# Substitutions in an antibody Fv against a DUF4440 domain protein

The Fv covered a mixed surface on a DUF4440 domain-containing protein from Burkholderiaceae. Helices bearing charged and aromatic side chains formed much of the site, and neighbouring strands and loops added hydrophobic residues, a lysine and a pair of glycines. All structures and binding effects described here were predicted by computer, and none was measured.

Target sequence: MDENGIRELEGRLQKAMLSSDADALDALLADDLSFVDATGKVWTKTDDLNGHRYGLQRIEQLDVEEQTVRVYEKCAVTVTRVALRGSFGGAPFAGSLRYTRTWCETGGAWRVVAAHCGLVPF

Starting design: VH: QVQLVQSGAEVKKPGASVKVSCKGSGYSSDFITIHWVRQAPGQRLEWIGEILVQFGTTKYNQKFKGRVTLTVDISASTAYMELSSLRSEDTAVYYCARQNILRGDYIWGQGTLVTVSS VL: DVVMTQSPLSLPVTPGEPASISCRSSQSLKRSKKFSMLNWYLQKPGQSPQLLIYGASNRASGVPDRFSGSGSGTDFTLKISRVEAEDVGVYYCMQGLVPPRTFGQGTKVEIK

Here is the predicted structure of the unmutated complex.
């Protein structure tokens, strides 16, 4: 897996997030995922999928502003800055976020095993 | 075992209103939907509506439109259902159910019997 | 409103034997290709309902593994691999896709 392959995986993840495609997310997220959101709350894979399935989070616009990719033998780390617009619990949200994601290869498939999302101070 | 405690049984006359309370926990720290469901004698369960506690957003069964109001007091971890213009067919056990959206958990209150009779 | 139809409405069982309950919806409950918005509840005698299964096949916390859910779209099944005396009560399916949320008629499970 090279840097371009990881950028393609990130693109698939971003498309799934934008469309709330929980089936696509299920394929891209590891079963033991830990995702830390901008408030410090820790989400499991089930939490993230349910957030989309039950409409708690809706992303209407996602623009990648910056992305770095570091590739290792069976893992990769991405740092992706995005401009996001949408809603959370029905409340509108707009801002810049920075995601750090760790991708790992297991069983012939690459999945996100850990992620952290932070607010970008303007 | 049961983490939702509802207010006690009520007897009402047609045309009155009733307000049922549902005291729980975790309303400030979790993403919680409180559903309200009733069961008339010998009938299936009937969904009345829901409130997403942290944001106050509601959805109502249109059958009850204009007669039901769902509210929440986050600091008291208490949800309320008010049903107005009561009719005899509103006689039922009224349940609240707490859904933790992200965990998939549902916990039901013990039920509140509301009897509407002249 | 989405009509939910359960079968059978009455299910006498022998302890230790399997049991199966069907639920059919008048329209698809798919939230996605792999996730249908269908829950199963048990109301034991004298108690309020309790969640058994959400999303057609996901066991709720604390629910024994003898309970399993399957199906998608319009046809769903709840199975109990070995019925125990504590499993008696009325089982309900509920669709959660389209407001108003609607319930099936209930299936009364009792020991014969």
């Amino acid at each position: 897996m090279d840097e371009n392959g990881i950028r393609e995986l990130e693109g698939r993840l971003q498309k799934a997030m934008l469309s709330s495609d929980a089936d696509a997310l299920d394929a891209l997220l590891a079963d033991d995922l830990s995702f830390v959101d901008a408030t410090g709350k820790v989400w499991t894979k089930t939490d993230d999928l349910n957030g989309h399935r039950y409409g708690l989070q809706r992303i209407e616009q996602l623009d990648v502003e910056e992305q770095t990719v570091r590739v290792y033998e069976k893992c990769a780390v991405t740092v992706t800055r995005v401009a996001l617009r949408g809603s959370f619990g029905g409340a509108p949200f707009a801002g810049s976020l920075r995601y750090t994601r760790t991708w790992c290869e297991t069983g012939g498939a690459w999945r996100v095993v850990a992620a952290h999302c932070g607010l970008v101070p303007f | 075992q049961v983490q939702l405690v509802q207010s006690g049984a009520e007897v009402k006359k047609p045309g009155a209103s009733v307000k049922v309370s549902c005291k729980g926990s975790g309303y400030s720290s979790d993403f919680i939907t409180i559903h309200w469901v009733r069961q008339a004698p010998g009938q299936r369960l009937e969904w009345i509506g829901e409130i997403l506690v942290q944001f106050g957003t509601t959805k109502y069964n249109q059958k009850f439109k204009g007669r039901v109001t769902l509210t929440v007091d986050i600091s008291a971890s208490t949800a309320y259902m008010e049903l107005s213009s009561l009719r005899s067919e509103d006689t039922a056990v009224y349940y609240c159910a707490r859904q933790n959206i992200l965990r998939g958990d549902y916990i039901w209150g013990q039920g509140t019997l509301v009897t509407v009779s002249s | 409103d989405v009509v939910m139809t359960q079968s059978p409405l009455s299910l006498p069982v022998t302890p230790g034997e399997p049991a199966s309950i069907s639920c059919r919806s008048s329209q698809s409950l798919k939230r996605s290709k792999k996730f249908s918005m269908l829950n199963w509840y048990l109301q034991k005698p004298g108690q309020s309902p309790q969640l058994l299964i959400y999303g057609a096949s996901n066991r709720a916390s604390g629910v024994p593994d003898r309970f399993s859910g399957s199906g998608s779209g319009t046809d769903f099944t709840l199975k109990i691999s070995r019925v125990e005396a504590e499993d008696v009560g009325v089982y309900y399916c509920m669709q959660g896709l389209v407001p108003p949320r609607t319930f099936g008629q209930g299936t009364k499970v009792e020991i014969k």

Residues were numbered sequentially along each chain, without an antibody numbering scheme. Binder residues are marked VH or VL, and unmarked residues belong to the target. Each step made one substitution in the running best and was compared with it.

## 1. VH Q99V

VH Gln99, in CDR-H3, only grazed Tyr54. With valine in its place, predicted affinity fell, and the starting design remained the running best. The variant could not be placed reliably on the target, so contacts did not explain the loss. The glutamine may have helped to shape the loop.

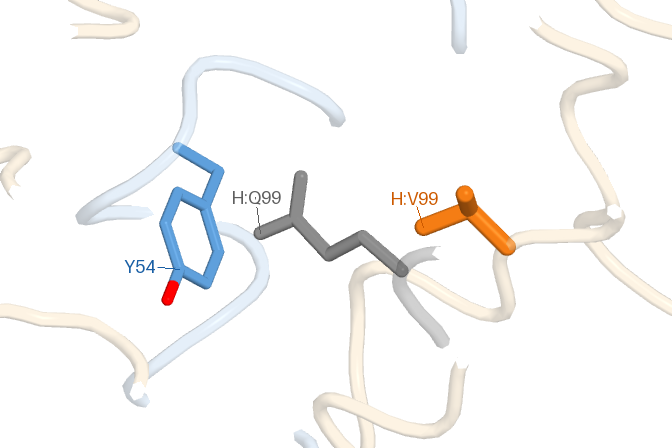
VH Q99V beside target Tyr54, with the old side chain in gray, the new one in orange and the target in blue. Throughout, dashed lines are the polar contacts of just the one model drawn; only those that persist from model to model count as bonds in the text.

## 2. VL S32D

VL Ser32, in CDR-L1, formed a hydrogen bond with Asp23. The aspartate variant was far superior by the score and became the running best.

VL Asp32 lay against Ala22 and formed a salt bridge with Arg53. Nearby, VL Arg31 gained a hydrogen bond to the Ser20 backbone, VL Lys33 settled against Asp23, and VL Lys34 exchanged its Asp23 contacts for a salt bridge with Asp26. These gains probably outweighed the repulsion between the new carboxylate and nearby Asp23.

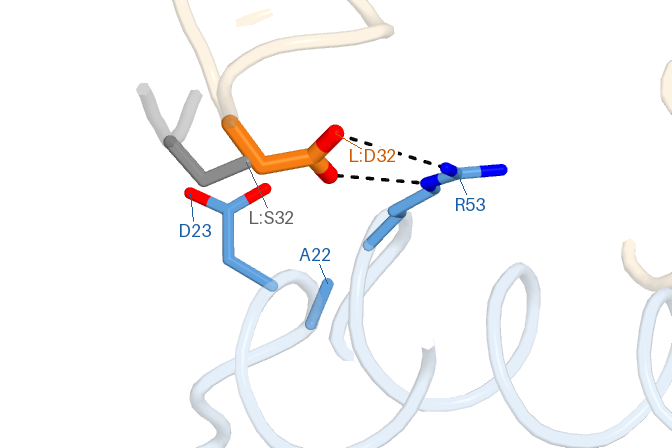
VL S32D with target Ala22, Asp23 and Arg53.

## 3. VH T57I

In CDR-H2, VH Thr57 hydrogen-bonded to the Gly89 backbone and rested on Gly90. Isoleucine left predicted binding about the same and was not carried forward. Lacking a hydroxyl, it merely brushed Gly89, which suggested that the threonine's contacts contributed little net benefit.

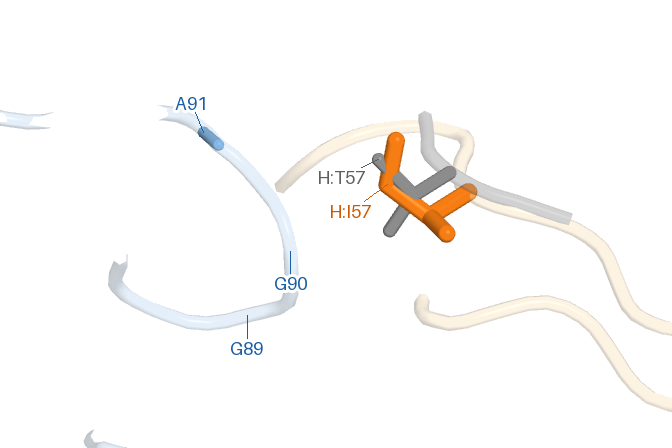
VH T57I near target Gly89, Gly90 and Ala91.

## 4. VH F55N

The ring of VH Phe55, also in CDR-H2, lay against Phe88, Gly89 and Ala91. Predicted binding was much weaker with asparagine, so phenylalanine stayed. No dependable model of the complex emerged. A small polar amide was presumably a poor replacement for an aromatic ring on this nonpolar patch.

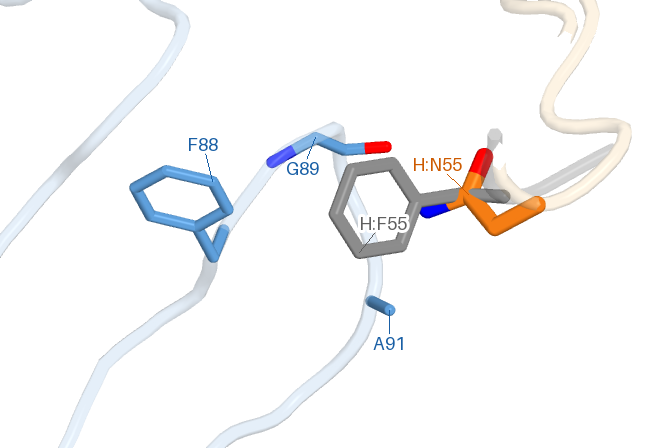
VH F55N overlaid on the earlier design's pose, with target Phe88, Gly89 and Ala91.

## 5. VL R31N

From CDR-L1, VL Arg31 hydrogen-bonded to the backbones of Ser20, His52 and Arg53, and also lay along Arg53. The asparagine variant underperformed by a wide margin in silico and was dropped. Its position on the target was uncertain, but asparagine was probably too short to span the backbone groups that arginine reached with its several hydrogen-bond donors.

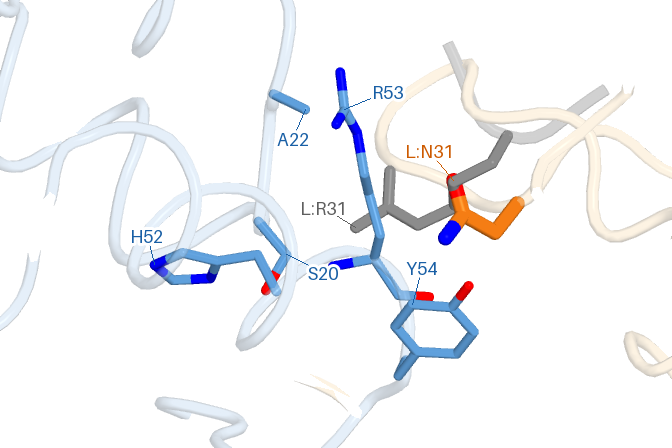
VL R31N overlaid on the earlier design's pose, with target Ser20, Ala22, His52, Arg53 and Tyr54.

## 6. VL F35Q

VL Phe35, further along CDR-L1, rested against Arg53 and Tyr54. Predicted affinity fell steeply with glutamine, and the running best was unchanged. The new side chain still met Arg53 but lost Tyr54, suggesting that contact between the two aromatic residues mattered.

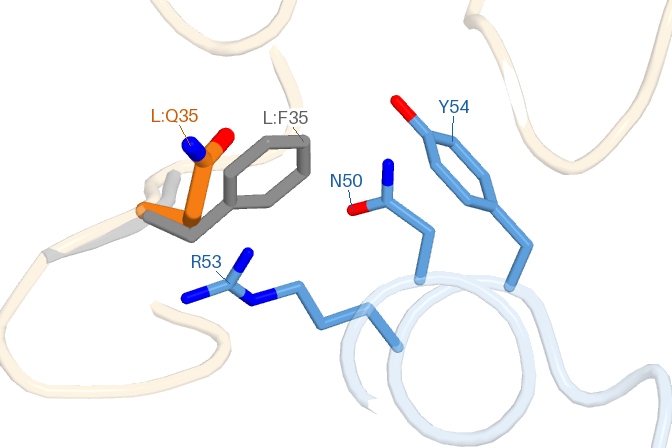
VL F35Q with target Asn50, Arg53 and Tyr54.

## 7. VL D32E

VL Asp32 touched Ala22 and paired with Arg53 while sitting close to Asp23. Glutamate proved far inferior by the score, and aspartate was retained. The variant yielded no trustworthy binding geometry. Because the charge was conserved, the extra methylene probably misplaced the carboxylate or crowded the site.

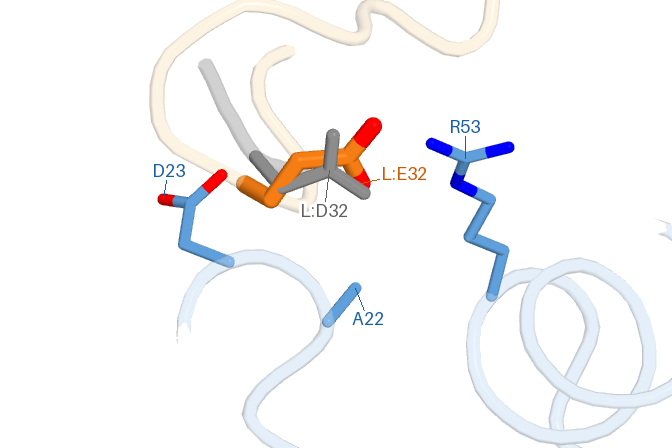
VL D32E overlaid on the earlier design's pose, with target Ala22, Asp23 and Arg53.

## 8. VH F31Y

VH Phe31, in CDR-H1, sat among Lys41, Trp43, Leu56 and Phe88. Tyrosine performed about equally in silico and was not adopted. It touched the same residues, so the shared ring appeared to do the work, with the hydroxyl simply tolerated.

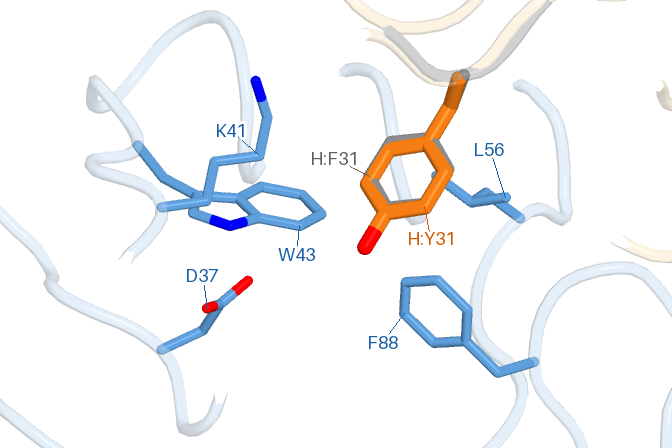
VH F31Y with target Asp37, Lys41, Trp43, Leu56 and Phe88.

## 9. VH L102Y

VH Leu102, in CDR-H3, contacted Trp43, Asp47 and Leu56, and its backbone hydrogen-bonded to Asn50. Predicted binding was weaker with tyrosine, and leucine stayed.

The tyrosine preserved these interactions and also reached Gly51, but VH Ile101 lost contact with Tyr54 and VH Thr57 with Gly90. The larger ring may have been accommodated at the expense of the fit elsewhere.

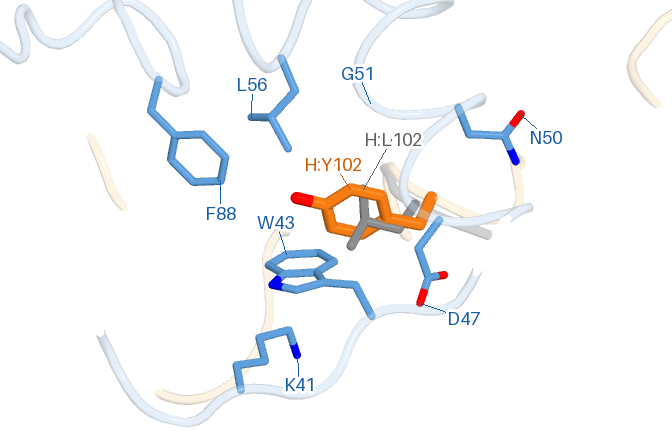
VH L102Y among target residues including Trp43, Asp47, Asn50, Gly51 and Leu56.

## 10. VH L52F

VH Leu52, in CDR-H2, touched only Gly89. Predicted affinity rose with phenylalanine, and the substitution joined VL S32D in the running best. The ring kept Gly89 and extended to Leu56, although VH Phe55 no longer met Gly89. Added hydrophobic contact with Leu56 was the likely benefit.

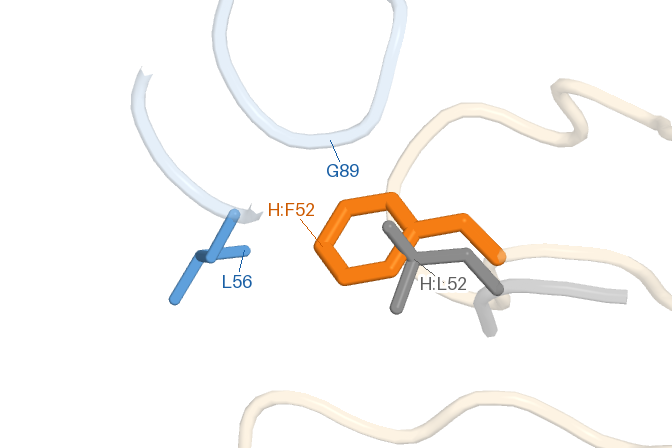
VH L52F beside target Leu56 and Gly89.

## 11. VH R103K

VH Arg103, in CDR-H3, had paired with Asp47 in the starting design but made no consistent target contact in the running best. The lysine variant outperformed that design in silico and replaced it.

VH Lys103 formed a salt bridge with Asp47, and another appeared between VH Asp30 and Lys41. Lysine's compact charged tip may have suited the geometry better, although the contributions of the two bridges could not be separated.

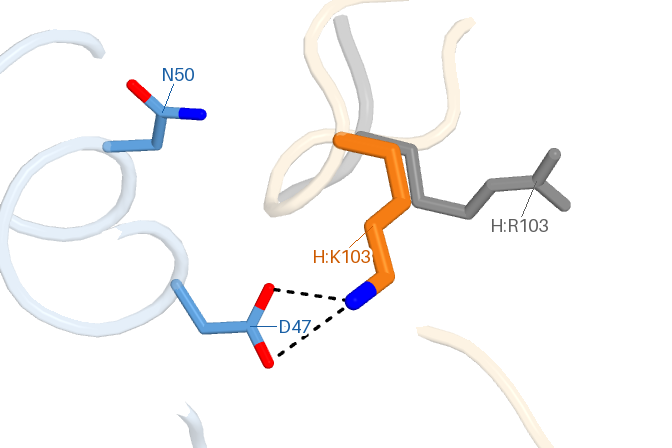
VH R103K with target Asp47 and Asn50.

## 12. VL F35L

VL Phe35 still lay against Arg53 and Tyr54. Leucine made predicted binding far weaker and was not kept. Like glutamine, it retained Arg53 and lost Tyr54. Hydrophobicity alone therefore seemed insufficient, and the position probably needed the reach and flat face of a ring.

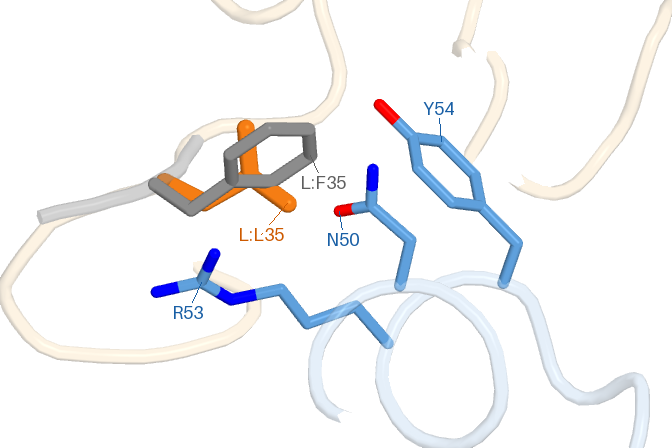
VL F35L with target Asn50, Arg53 and Tyr54.

## 13. VH I101Y

VH Ile101, in CDR-H3, nestled against Tyr54 and Leu56. By the score, tyrosine was greatly inferior, and isoleucine remained.

The ring kept Leu56 but left Tyr54 for Gly55 and Gly89. New contacts joined VH Phe52 to Phe88, VH Lys59 to Gly90 and VL Lys34 to Asp23. However, VH Asp30 lost its salt bridge with Lys41, and VH Thr57 lost its hold on Gly89 and Gly90. Such widespread changes suggested that the bulky residue shifted the Fv into a poorer fit.

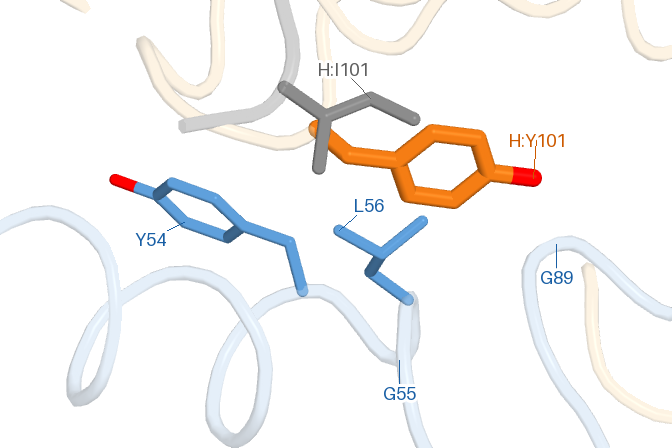
VH I101Y with target Tyr54, Gly55, Leu56 and Gly89.

## 14. VH L102Y

This substitution recurred, now alongside VH L52F/R103K. VH Leu102 still touched Trp43, Asp47 and Leu56, with its backbone bonded to Asn50. The variant again underperformed in silico and was set aside.

Tyrosine kept those contacts and both touched and hydrogen-bonded to Lys41, while VL Arg31 lost its bond to the Arg53 backbone. As in step 9, VH Ile101 parted from Tyr54, a plausible shared cause of the two results.

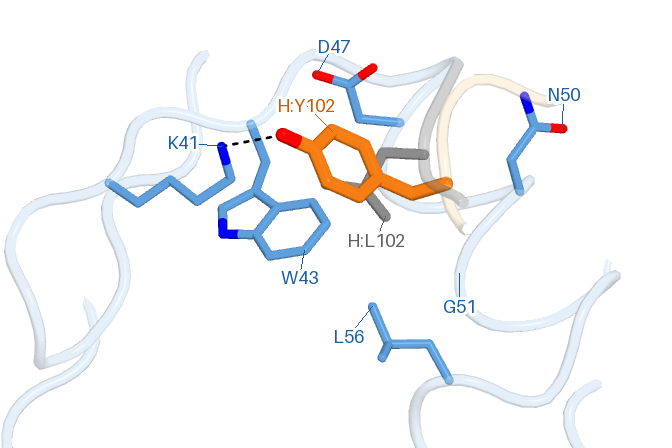
VH L102Y with target Lys41, Trp43, Asp47, Asn50, Gly51 and Leu56.

## 15. VL K33R

VL Lys33, in CDR-L1, leaned on Asp23 and hydrogen-bonded to it through its own backbone. Predicted affinity held roughly steady with arginine, and lysine was retained. Both interactions persisted, as might be expected when a bond comes from the main chain and the side chain stays long and positive.

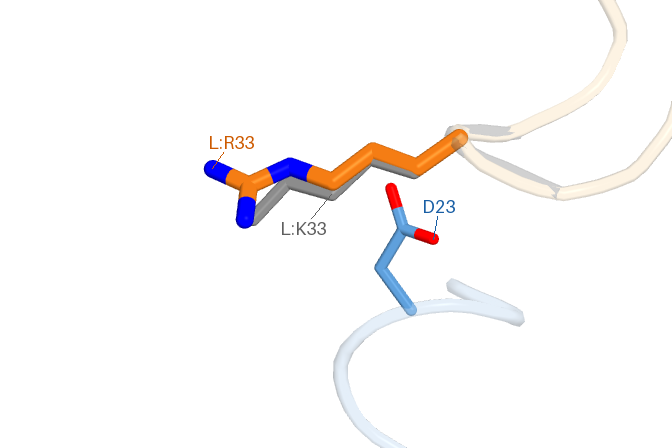
VL K33R beside target Asp23.

## 16. VH L102T

Threonine replaced VH Leu102, which lay against Trp43, Asp47 and Leu56 and made a backbone hydrogen bond to Asn50. The two designs were comparable by the score, so the running best stood. Threonine gave up only Leu56. The position thus appeared to accept a smaller side chain more readily than a larger one, perhaps because other VH residues already covered Leu56.

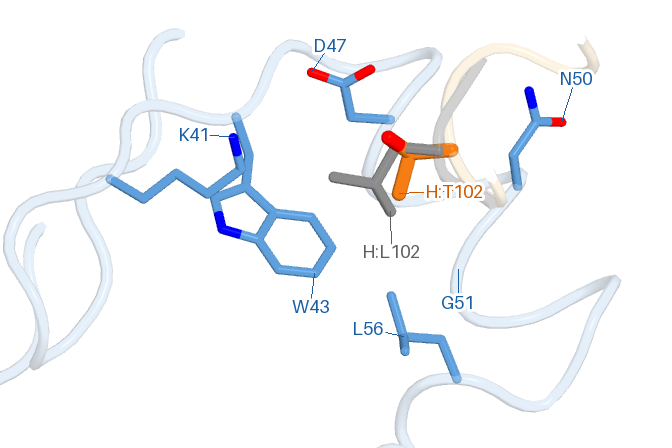
VH L102T with target Lys41, Trp43, Asp47, Asn50, Gly51 and Leu56.

## Final design and preferences of the target

The best design overall combined VH L52F/R103K with VL S32D. It was far superior to the starting design by the score, and its interface was modelled with confidence.

Final design: VH: QVQLVQSGAEVKKPGASVKVSCKGSGYSSDFITIHWVRQAPGQRLEWIGEIFVQFGTTKYNQKFKGRVTLTVDISASTAYMELSSLRSEDTAVYYCARQNILKGDYIWGQGTLVTVSS VL: DVVMTQSPLSLPVTPGEPASISCRSSQSLKRDKKFSMLNWYLQKPGQSPQLLIYGASNRASGVPDRFSGSGSGTDFTLKISRVEAEDVGVYYCMQGLVPPRTFGQGTKVEIK

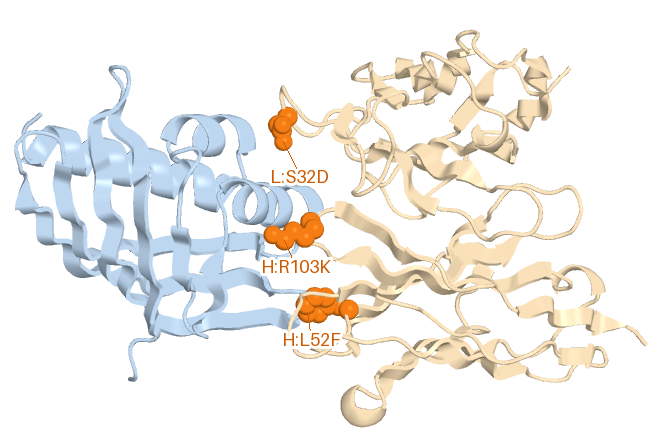
The whole final complex, with the target in pale blue, the binder in pale orange and the side chains that differ from the start as orange spheres.

In CDR-L1, the predictions favored a precise fit around Arg53 and Tyr54. This comprised an arginine at VL 31 to reach the target backbone, a short acidic side chain at VL 32 to pair with Arg53, and an aromatic ring at VL 35 against both residues.

In VH, they favored aromatic rings at positions 31, 52 and 55 over the nonpolar surface around Leu56, Phe88 and Gly89. They also favored isoleucine at VH 101 against Tyr54, a small or medium side chain at VH 102, and lysine at VH 103 opposite Asp47. VH F31Y, VH T57I, VH L102T and VL K33R were each tolerated without clear gain.

The predictions argued against tyrosine at VH 101 or 102, removing the ring at VH 55 or VL 35, shortening VL Arg31, lengthening VL Asp32, and replacing VH Gln99 with valine. Every variant seen to give up a contact with Tyr54 had weaker predicted binding, even when it gained contacts elsewhere, so the predictions favored keeping that tyrosine covered by both chains.